# Nanobody recognition of a NifB-domain protein

The target was a NifB-domain protein from Eubacteriales.

Target sequence: MKYNVAVASSDGKLVNRHFGRAEKFYIYEIADKTFSFIEERDTKAICNGGSHEESDFNSTIELLKDCQIVIVSQIGYAAEKYIGERGLVALEIPGFIDEVLEKLSKRVNLIFKGVK

Starting nanobody, numbered sequentially along the chain: QVQLVESGGGLVQAGDSLRLSCAASGRNVILNSMAWFRQAPGKEREFVAAIDFLFGNTYYADSVRGRFTISKDNAKNTVNLRMNSLKSEDTAIYYCAAAIVYRLGGYDRPENYNYWGQGTQVTVSS

The predicted pose of the binder on its target:
Amino acid sequence: MKYNVAVASSDGKLVNRHFGRAEKFYIYEIADKTFSFIEERDTKAICNGGSHEESDFNSTIELLKDCQIVIVSQIGYAAEKYIGERGLVALEIPGFIDEVLEKLSKRVNLIFKGVK
Amino acid sequence: QVQLVESGGGLVQAGDSLRLSCAASGRNVILNSMAWFRQAPGKEREFVAAIDFLFGNTYYADSVRGRFTISKDNAKNTVNLRMNSLKSEDTAIYYCAAAIVYRLGGYDRPENYNYWGQGTQVTVSS
Repeated sequence: MKYNVAVASSDGKLVNRHFGRAEKFYIYEIADKTFSFIEERDTKAICNGGSHEESDFNSTIELLKDCQIVIVSQIGYAAEKYIGERGLVALEIPGFIDEVLEKLSKRVNLIFKGVK
Repeated sequence: QVQLVESGGGLVQAGDSLRLSCAASGRNVILNSMAWFRQAPGKEREFVAAIDFLFGNTYYADSVRGRFTISKDNAKNTVNLRMNSLKSEDTAIYYCAAAIVYRLGGYDRPENYNYWGQGTQVTVSS
């Protein structure tokens, strides 16, 4: 199985951005218990004023429509519910991207067991 | 739109064992962890045990460590709690909870769980 994973990061090294404040996502492919970098995607921060609209989450969902997983340092309740209902699985795991992806690549199938 | 259904509660004597099960059902939502909480009369709901689905890590409250074991049936989104050496202080309603976000840490906080079961009574008589 192949999975596309988006990582909210400011530097391409750390999972260090809140879902709503991320301005870049680094896209990786996980296949055969390994991972590889695909590209980075730029976006505008969703929430800077303490308020957010559904259209703000929709733009990020569209940006990440080919991804099954997003990895962030933090995600708020409204965002997690909204994107989860639309099939995007959020992992709140701050840390080094390569270490997180190494561990995830060996276990990712278990997240989607029981899902078509 | 996930439903959690607990089973396996009952009345037992101190020293006995019980096995609780929690079955999750629903569509279009992927669960990343499940946990057991419990609430005795007049007390706040307290954490018992949790398991994450991504790495299989298990977590236990100090009061149950070494006596309780949480496990997951990967095929059915079912989580079990095997409770050994039960004490009267384990008497409570046991609630299953599930989270849609995997979080490193915070497994013992009720507010991190999106879905809750109705609870199953465990009563341990002396």

All structures described here are computed models, and the binding outcomes are predictions drawn from them, not measurements.

## 1. p.Phe55Tyr and p.Arg103Ser

The changes p.Phe55Tyr in CDR2 and p.Arg103Ser in CDR3 were predicted to weaken binding greatly, so the starting design remained the parent sequence. Binder Phe55 had rested against target Lys103 and Arg107, while binder Arg103 formed salt bridges with target Glu80 and Glu92. The variant had no reliable pose. Serine lacks the charge and reach for those bridges, a plausible cause, although the hydroxyl added at position 55 may also have mattered.

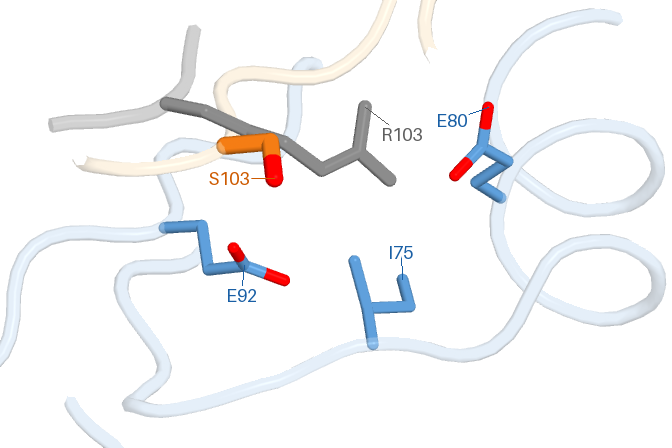
The p.Arg103Ser change, laid onto the parent's pose near target Ile75, Glu80 and Glu92, with the old side chain gray, the new one orange and target residues blue. Only one of the repeated predictions is pictured each time, with dashes for its possible hydrogen bonds; the text counts only contacts that most of the models share.

## 2. p.Phe53Ile and p.Phe55Trp

Much worse binding was predicted for p.Phe53Ile with p.Phe55Trp, both in CDR2, and neither was kept. Binder Phe53 had only grazed target Leu110, while Phe55 lay against target Lys103 and Arg107. The variant could not be placed with confidence. A bulkier ring at 55, or the loss of one at 53, may have disturbed the loop.

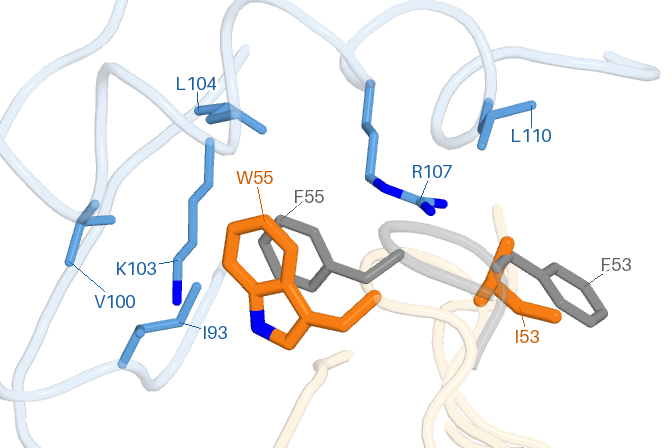
The p.Phe55Trp and p.Phe53Ile changes near target Lys103, Leu104, Arg107 and Leu110.

## 3. p.Leu54Pro and p.Tyr102Trp

Combining p.Leu54Pro in CDR2 with p.Tyr102Trp in CDR3 was predicted to weaken binding sharply. Binder Leu54 had nestled among target Leu91, Leu104, Arg107 and Ile111, with its backbone hydrogen-bonded to Arg107. Binder Tyr102 had paired its backbone with target Ala90 and Glu92 and leaned on Leu91 and Ile93. No dependable pose emerged. Proline restricts the backbone and tryptophan needs more room, so either could have upset this fit.

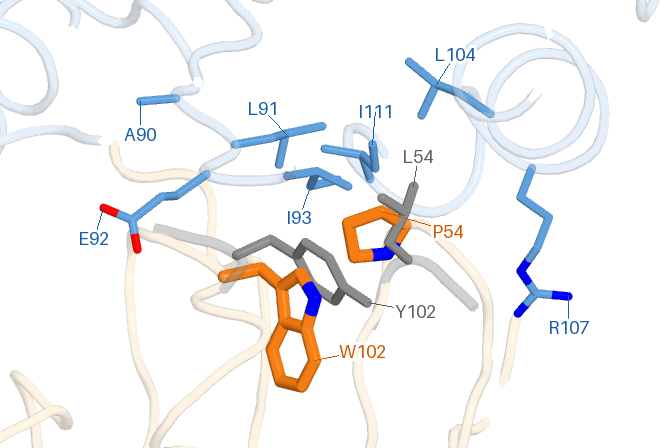
The p.Leu54Pro and p.Tyr102Trp changes beside target Ala90 to Ile93, Leu104, Arg107 and Ile111.

## 4. p.Ile30Trp and p.Phe55Asn

A variant carrying p.Ile30Trp in CDR1 and p.Phe55Asn was predicted to bind far worse, again leaving the parent sequence in place. Binder Ile30 had occupied a hydrophobic patch formed by target Val89, Ile111, Phe112 and Val115. The new pose was uncertain. Tryptophan may have been too large for the patch, and asparagine offers little nonpolar surface to the long side chains of target Lys103 and Arg107.

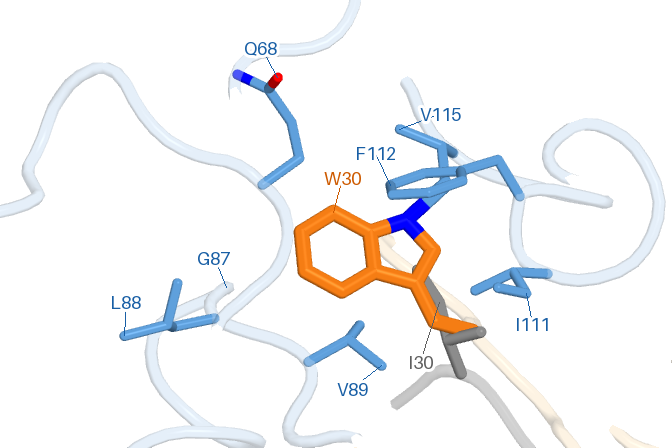
The p.Ile30Trp change near target Val89, Ile111, Phe112 and Val115.

## 5. p.Asn32Leu and p.Ile100Arg

Together, p.Asn32Leu in CDR1 and p.Ile100Arg in CDR3 were predicted to strengthen binding, and this variant became the parent sequence. Both original residues had made only glancing contact. Binder Leu32 now packed against target Ile111, and Arg100 formed a salt bridge with target Glu80, although binder Val101 lost contact with target Ile75. Each change matched its surroundings, nonpolar against nonpolar and positive against negative, so either or both could explain the gain.

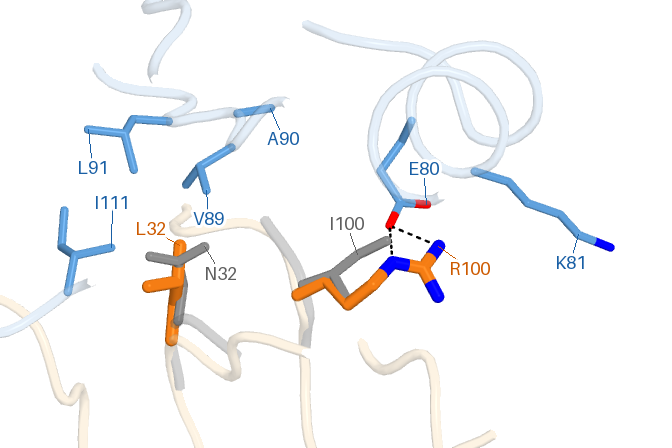
The p.Ile100Arg and p.Asn32Leu changes with target Glu80, Lys81, Val89, Leu91 and Ile111.

## 6. p.Arg100Lys and p.Arg103Lys

The CDR3 changes p.Arg100Lys and p.Arg103Lys were predicted to weaken binding severely and were discarded. In the parent sequence, binder Arg100 bridged to target Glu80 and Arg103 to target Glu92. The variant kept both positive charges yet had no credible pose. This suggested that at least one site needed arginine's longer reach or its flat guanidinium group, which can donate hydrogen bonds in several directions.

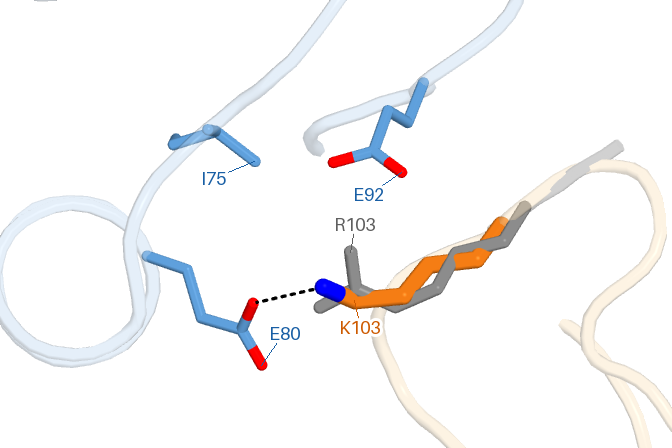
The p.Arg103Lys change near target Ile75, Glu80 and Glu92.

## 7. p.Leu104Pro and p.Tyr107Gln

Better binding was predicted for p.Leu104Pro with p.Tyr107Gln, both in CDR3, and the pair was carried forward. Binder Leu104 had shared a backbone hydrogen bond with target Glu92, whereas proline, which has no amide hydrogen, only brushed that residue. Neither tyrosine nor glutamine at 107 made lasting target contact.

Elsewhere, binder Leu32 reached target Val89, Arg100 hydrogen-bonded to the backbone of target Lys81, and Arg103 met target Tyr77, while Phe55 left target Lys103. Proline may have stiffened the loop in a useful shape, but its effect was not separated from that of glutamine.

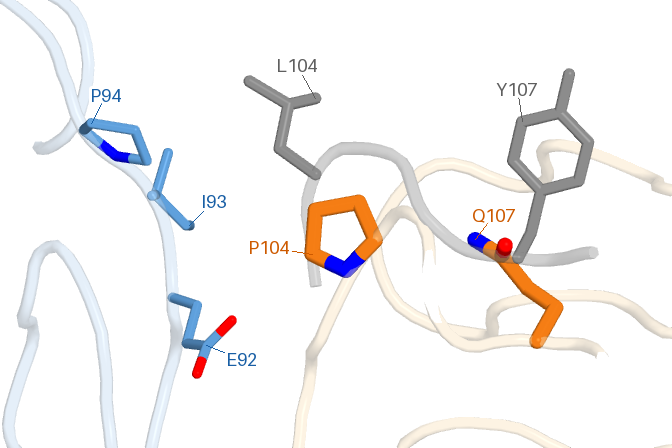
The p.Leu104Pro and p.Tyr107Gln changes, with target Glu92, Ile93 and Pro94.

## 8. p.Phe53Ser and p.Tyr102Ala

With p.Phe53Ser and p.Tyr102Ala, the nanobody was predicted to bind much worse, and the parent sequence stood. No convincing complex was obtained. Alanine could in principle keep the backbone pairing with target Ala90 and Glu92, but could not cover Leu91 and Ile93 as binder Tyr102 had. Removing the largely non-contacting Phe53 ring may also have deprived CDR2 of internal support.

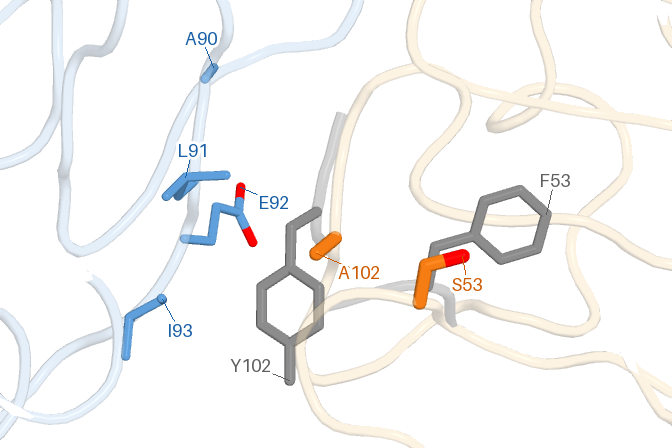
The p.Tyr102Ala and p.Phe53Ser changes, laid onto the parent's pose, with target Ala90, Leu91, Glu92 and Ile93.

## 9. p.Phe53Leu and p.Arg103Tyr

The pairing of p.Phe53Leu with p.Arg103Tyr was predicted to weaken binding substantially and was set aside. Binder Arg103 had lain against target Tyr77 and Glu92, forming a salt bridge with Glu92 and a hydrogen bond to the Ile75 backbone. The variant's pose was unresolved. A neutral ring probably could not replace this polar network, though the smaller residue at 53 may have contributed.

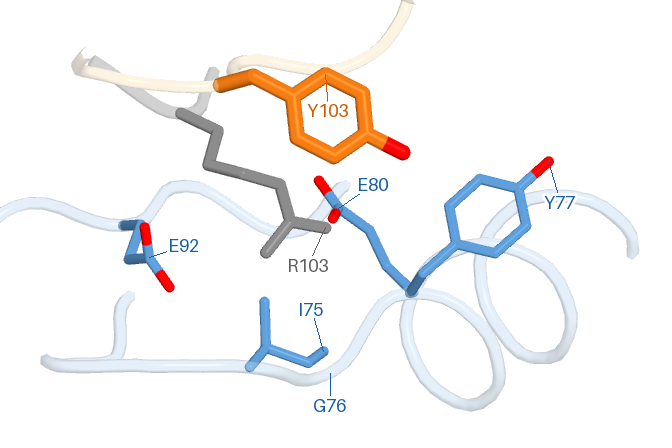
The p.Arg103Tyr change near target Ile75, Gly76, Tyr77, Glu80 and Glu92.

## 10. p.Arg100Glu and p.Arg109Leu

Far weaker binding was predicted after p.Arg100Glu and p.Arg109Leu in CDR3, so neither was retained. Binder Arg100 had engaged target Glu80, the Lys81 backbone and Gly84, while Arg109 only skimmed target Tyr77. The model gave no trustworthy pose. Glutamate at 100 would face the like charge of Glu80, making repulsion a reasonable explanation, although the loss of Arg109 was not tested alone.

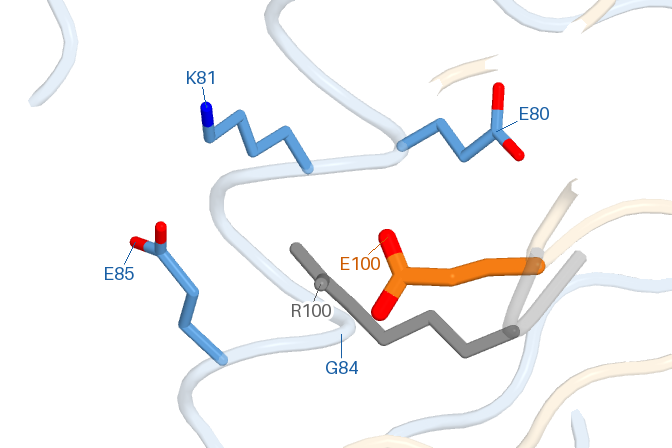
The p.Arg100Glu change beside target Glu80, Lys81, Gly84 and Glu85.

## 11. p.Val29Pro and p.Tyr102Trp

Introducing p.Val29Pro in CDR1 alongside p.Tyr102Trp was predicted to weaken binding markedly, and the variant was dropped. Proline lost the faint contact that binder Val29 had made with target Val115. Trp102 kept the backbone bond to target Glu92 and the contact with Ile93, but no longer engaged Ala90 or Leu91. Binder Arg100 also lost its bonds to target Glu80 and Lys81, and binder Glu111 left target Tyr77. The larger ring may have unseated CDR3, though proline could have shared responsibility.

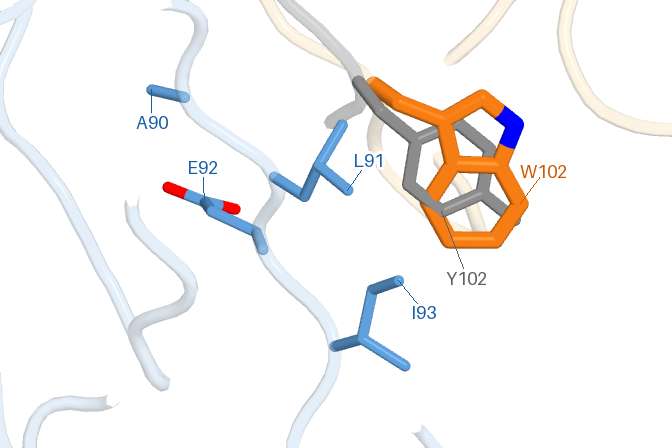
The p.Tyr102Trp change against target Ala90, Leu91, Glu92 and Ile93.

## 12. p.Phe53Leu and p.Phe55Trp

The variant with p.Phe53Leu and p.Phe55Trp was predicted to bind far worse than the parent sequence, which was retained. Binder Leu53 grazed target Leu110 as phenylalanine had, and Trp55 touched target Lys103 as well as Arg107. Binder Leu32 gained target Leu91, but Leu54 lost it, and Ile30 lost target Val115. These modest exchanges did not explain so large a decline.

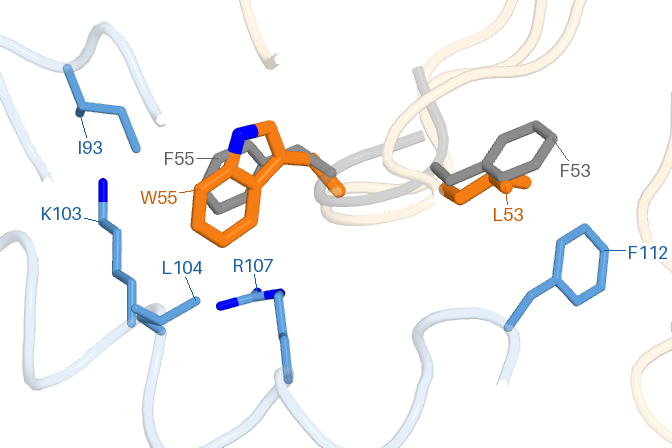
The p.Phe55Trp and p.Phe53Leu changes near target Lys103, Leu104 and Arg107.

## 13. p.Ile30Val and p.Pro110Gln

The changes p.Ile30Val in CDR1 and p.Pro110Gln in CDR3 were predicted to strengthen binding, and both entered the parent sequence. Binder Val30 kept the contacts with target Val89 and Phe112 while exchanging Val115 for Ile111. Position 110 had no persistent target contact before or after. The shorter side chain may have sat more comfortably in the hydrophobic patch, but an indirect effect of removing the proline was also possible.

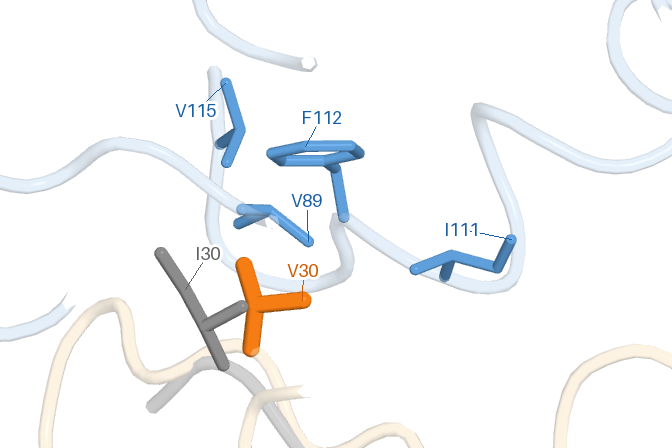
The p.Ile30Val change among target Val89, Ile111, Phe112 and Val115.

## 14. p.Arg100Tyr and p.Asn114Tyr

A large loss of binding was predicted for p.Arg100Tyr with p.Asn114Tyr in CDR3, and neither was adopted. Binder Tyr100 lay against target Gly84 and Glu85 without arginine's bonds to Glu80 and Lys81. Binder Tyr114 contacted target Tyr77, Glu80 and Lys81 but lacked asparagine's hydrogen bond to Glu80.

The nanobody shifted. Its Leu31 gained target Val89, Arg103 bridged to target Glu80, and its Glu111 backbone bonded to target Tyr77, but Val30 left the hydrophobic patch entirely. Added bulk near this helix apparently came at the cost of packing elsewhere.

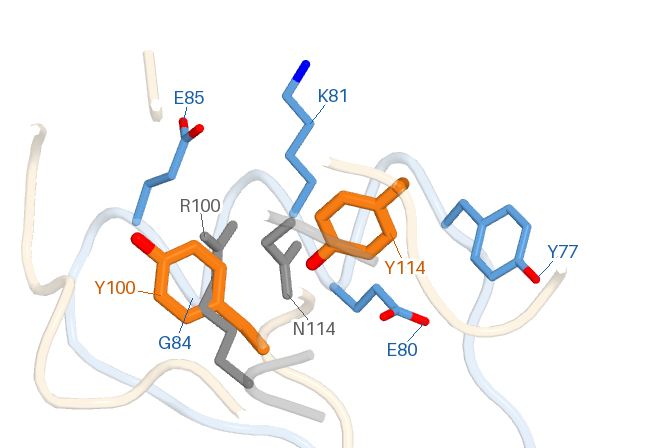
The p.Arg100Tyr and p.Asn114Tyr changes beside target Tyr77, Glu80, Lys81, Gly84 and Glu85.

## 15. p.Arg100Gln and p.Arg103Asn

Making p.Arg100Gln and p.Arg103Asn together was predicted to weaken binding greatly, so the parent sequence was unchanged. The variant settled into no clear pose. Amides can donate hydrogen bonds, but these shorter, neutral side chains could not reproduce the salt bridges to target Glu80 and Glu92. Polarity alone seemed insufficient.

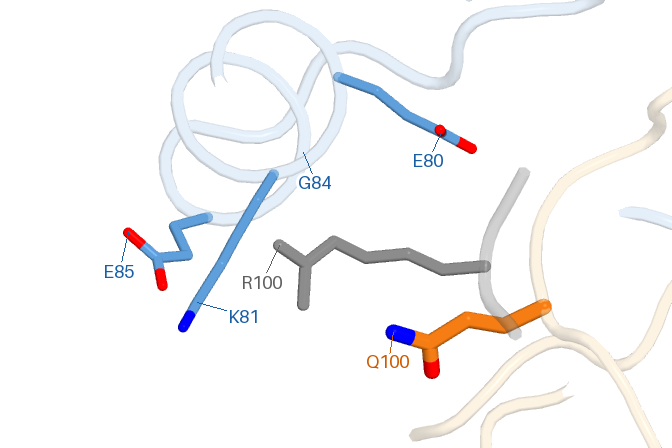
The p.Arg100Gln change near target Glu80, Lys81, Gly84 and Glu85.

## 16. p.Arg100Ile and p.Pro104Leu

The reversions p.Arg100Ile and p.Pro104Leu were predicted to leave binding about the same and were not carried forward. Binder Ile100 gave up arginine's bonds and made only light contact, while Leu104 packed against target Ile93 and Pro94. Binder Arg103 left target Ile75 and Tyr77 but gained a salt bridge to Glu80, and binder Asn112 hydrogen-bonded to Tyr77. Arg100 was therefore dispensable in this setting, perhaps because Arg103 took over Glu80 and leucine added packing.

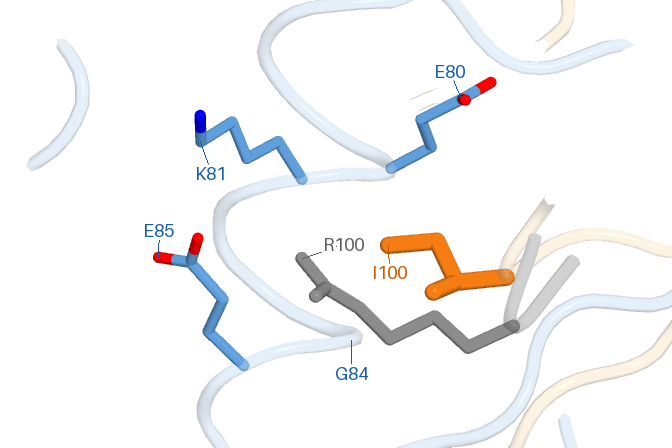
The p.Arg100Ile change beside target Glu80, Lys81, Gly84 and Glu85.

## 17. p.Asn28Asp and p.Arg103Ile

Finally, p.Asn28Asp in CDR1 with p.Arg103Ile was predicted to bind much worse and was rejected. Binder Asn28 had made only marginal contact with target Gly114 and Val115. The variant could not be positioned reliably. Isoleucine can bond to neither target Glu92 nor the Ile75 backbone through its side chain, the likelier cause, though the new charge at 28 was not tested separately.

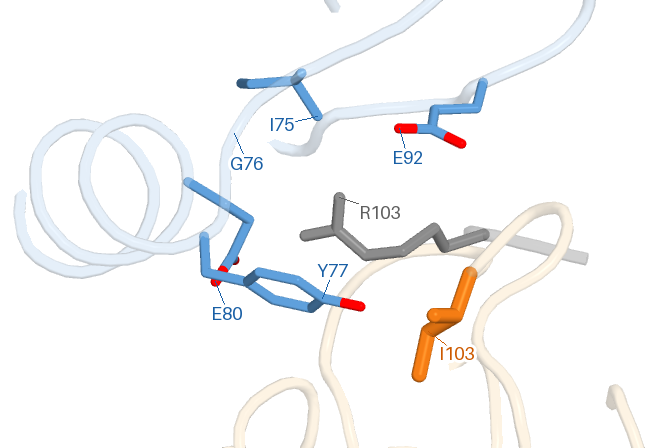
The p.Arg103Ile change, laid onto the parent's pose near target Ile75, Tyr77, Glu80 and Glu92.

## The resulting design

Variant 13 was the best overall. It carried p.Ile30Val, p.Asn32Leu, p.Ile100Arg, p.Leu104Pro, p.Tyr107Gln and p.Pro110Gln, had a confidently modeled interface, and was predicted to bind far better than the starting nanobody.

Final sequence: QVQLVESGGGLVQAGDSLRLSCAASGRNVVLLSMAWFRQAPGKEREFVAAIDFLFGNTYYADSVRGRFTISKDNAKNTVNLRMNSLKSEDTAIYYCAAARVYRPGGQDRQENYNYWGQGTQVTVSS

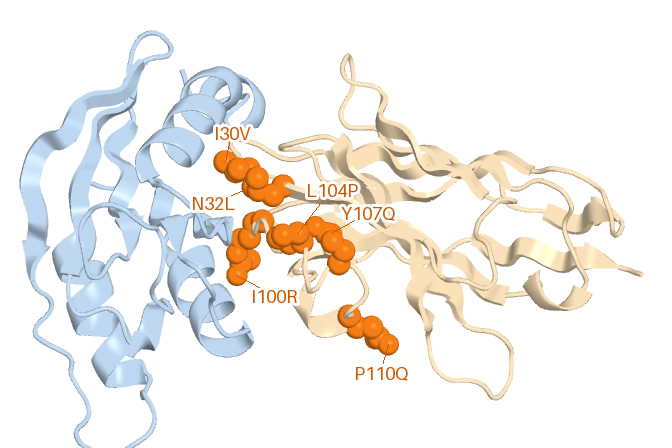
The final complex, with the target pale blue, the binder pale orange and side chains that differ from the start as orange spheres.

## What the target wants from a binder

Because changes came in pairs, preferences at single positions remain inferences. The predictions favored tyrosine at binder position 102, pairing its backbone with the target strand at Ala90 and Glu92 while covering Leu91 and Ile93. They also favored arginine at 103, facing target Glu92. Every variant that replaced it lost a reliable pose, even with lysine. Target Glu80 was served by binder Arg100, Val101 and Asn114, although isoleucine at 100 did about as well when paired with Leu104.

On the hydrophobic surface of target Val89, Leu91, Ile111 and Phe112, the predictions favored modest aliphatic side chains, namely binder Val30 and Leu32. In CDR2 they favored keeping Leu54 and Phe55 against the helix bearing target Arg107, along with Phe53 despite its scant contact.

The changes to avoid, on these predictions, were tryptophan at binder positions 30, 55 or 102, alanine at 102, proline at 29 or 54, an acidic residue at 100, paired tyrosines at 100 and 114, and above all the loss of Arg103.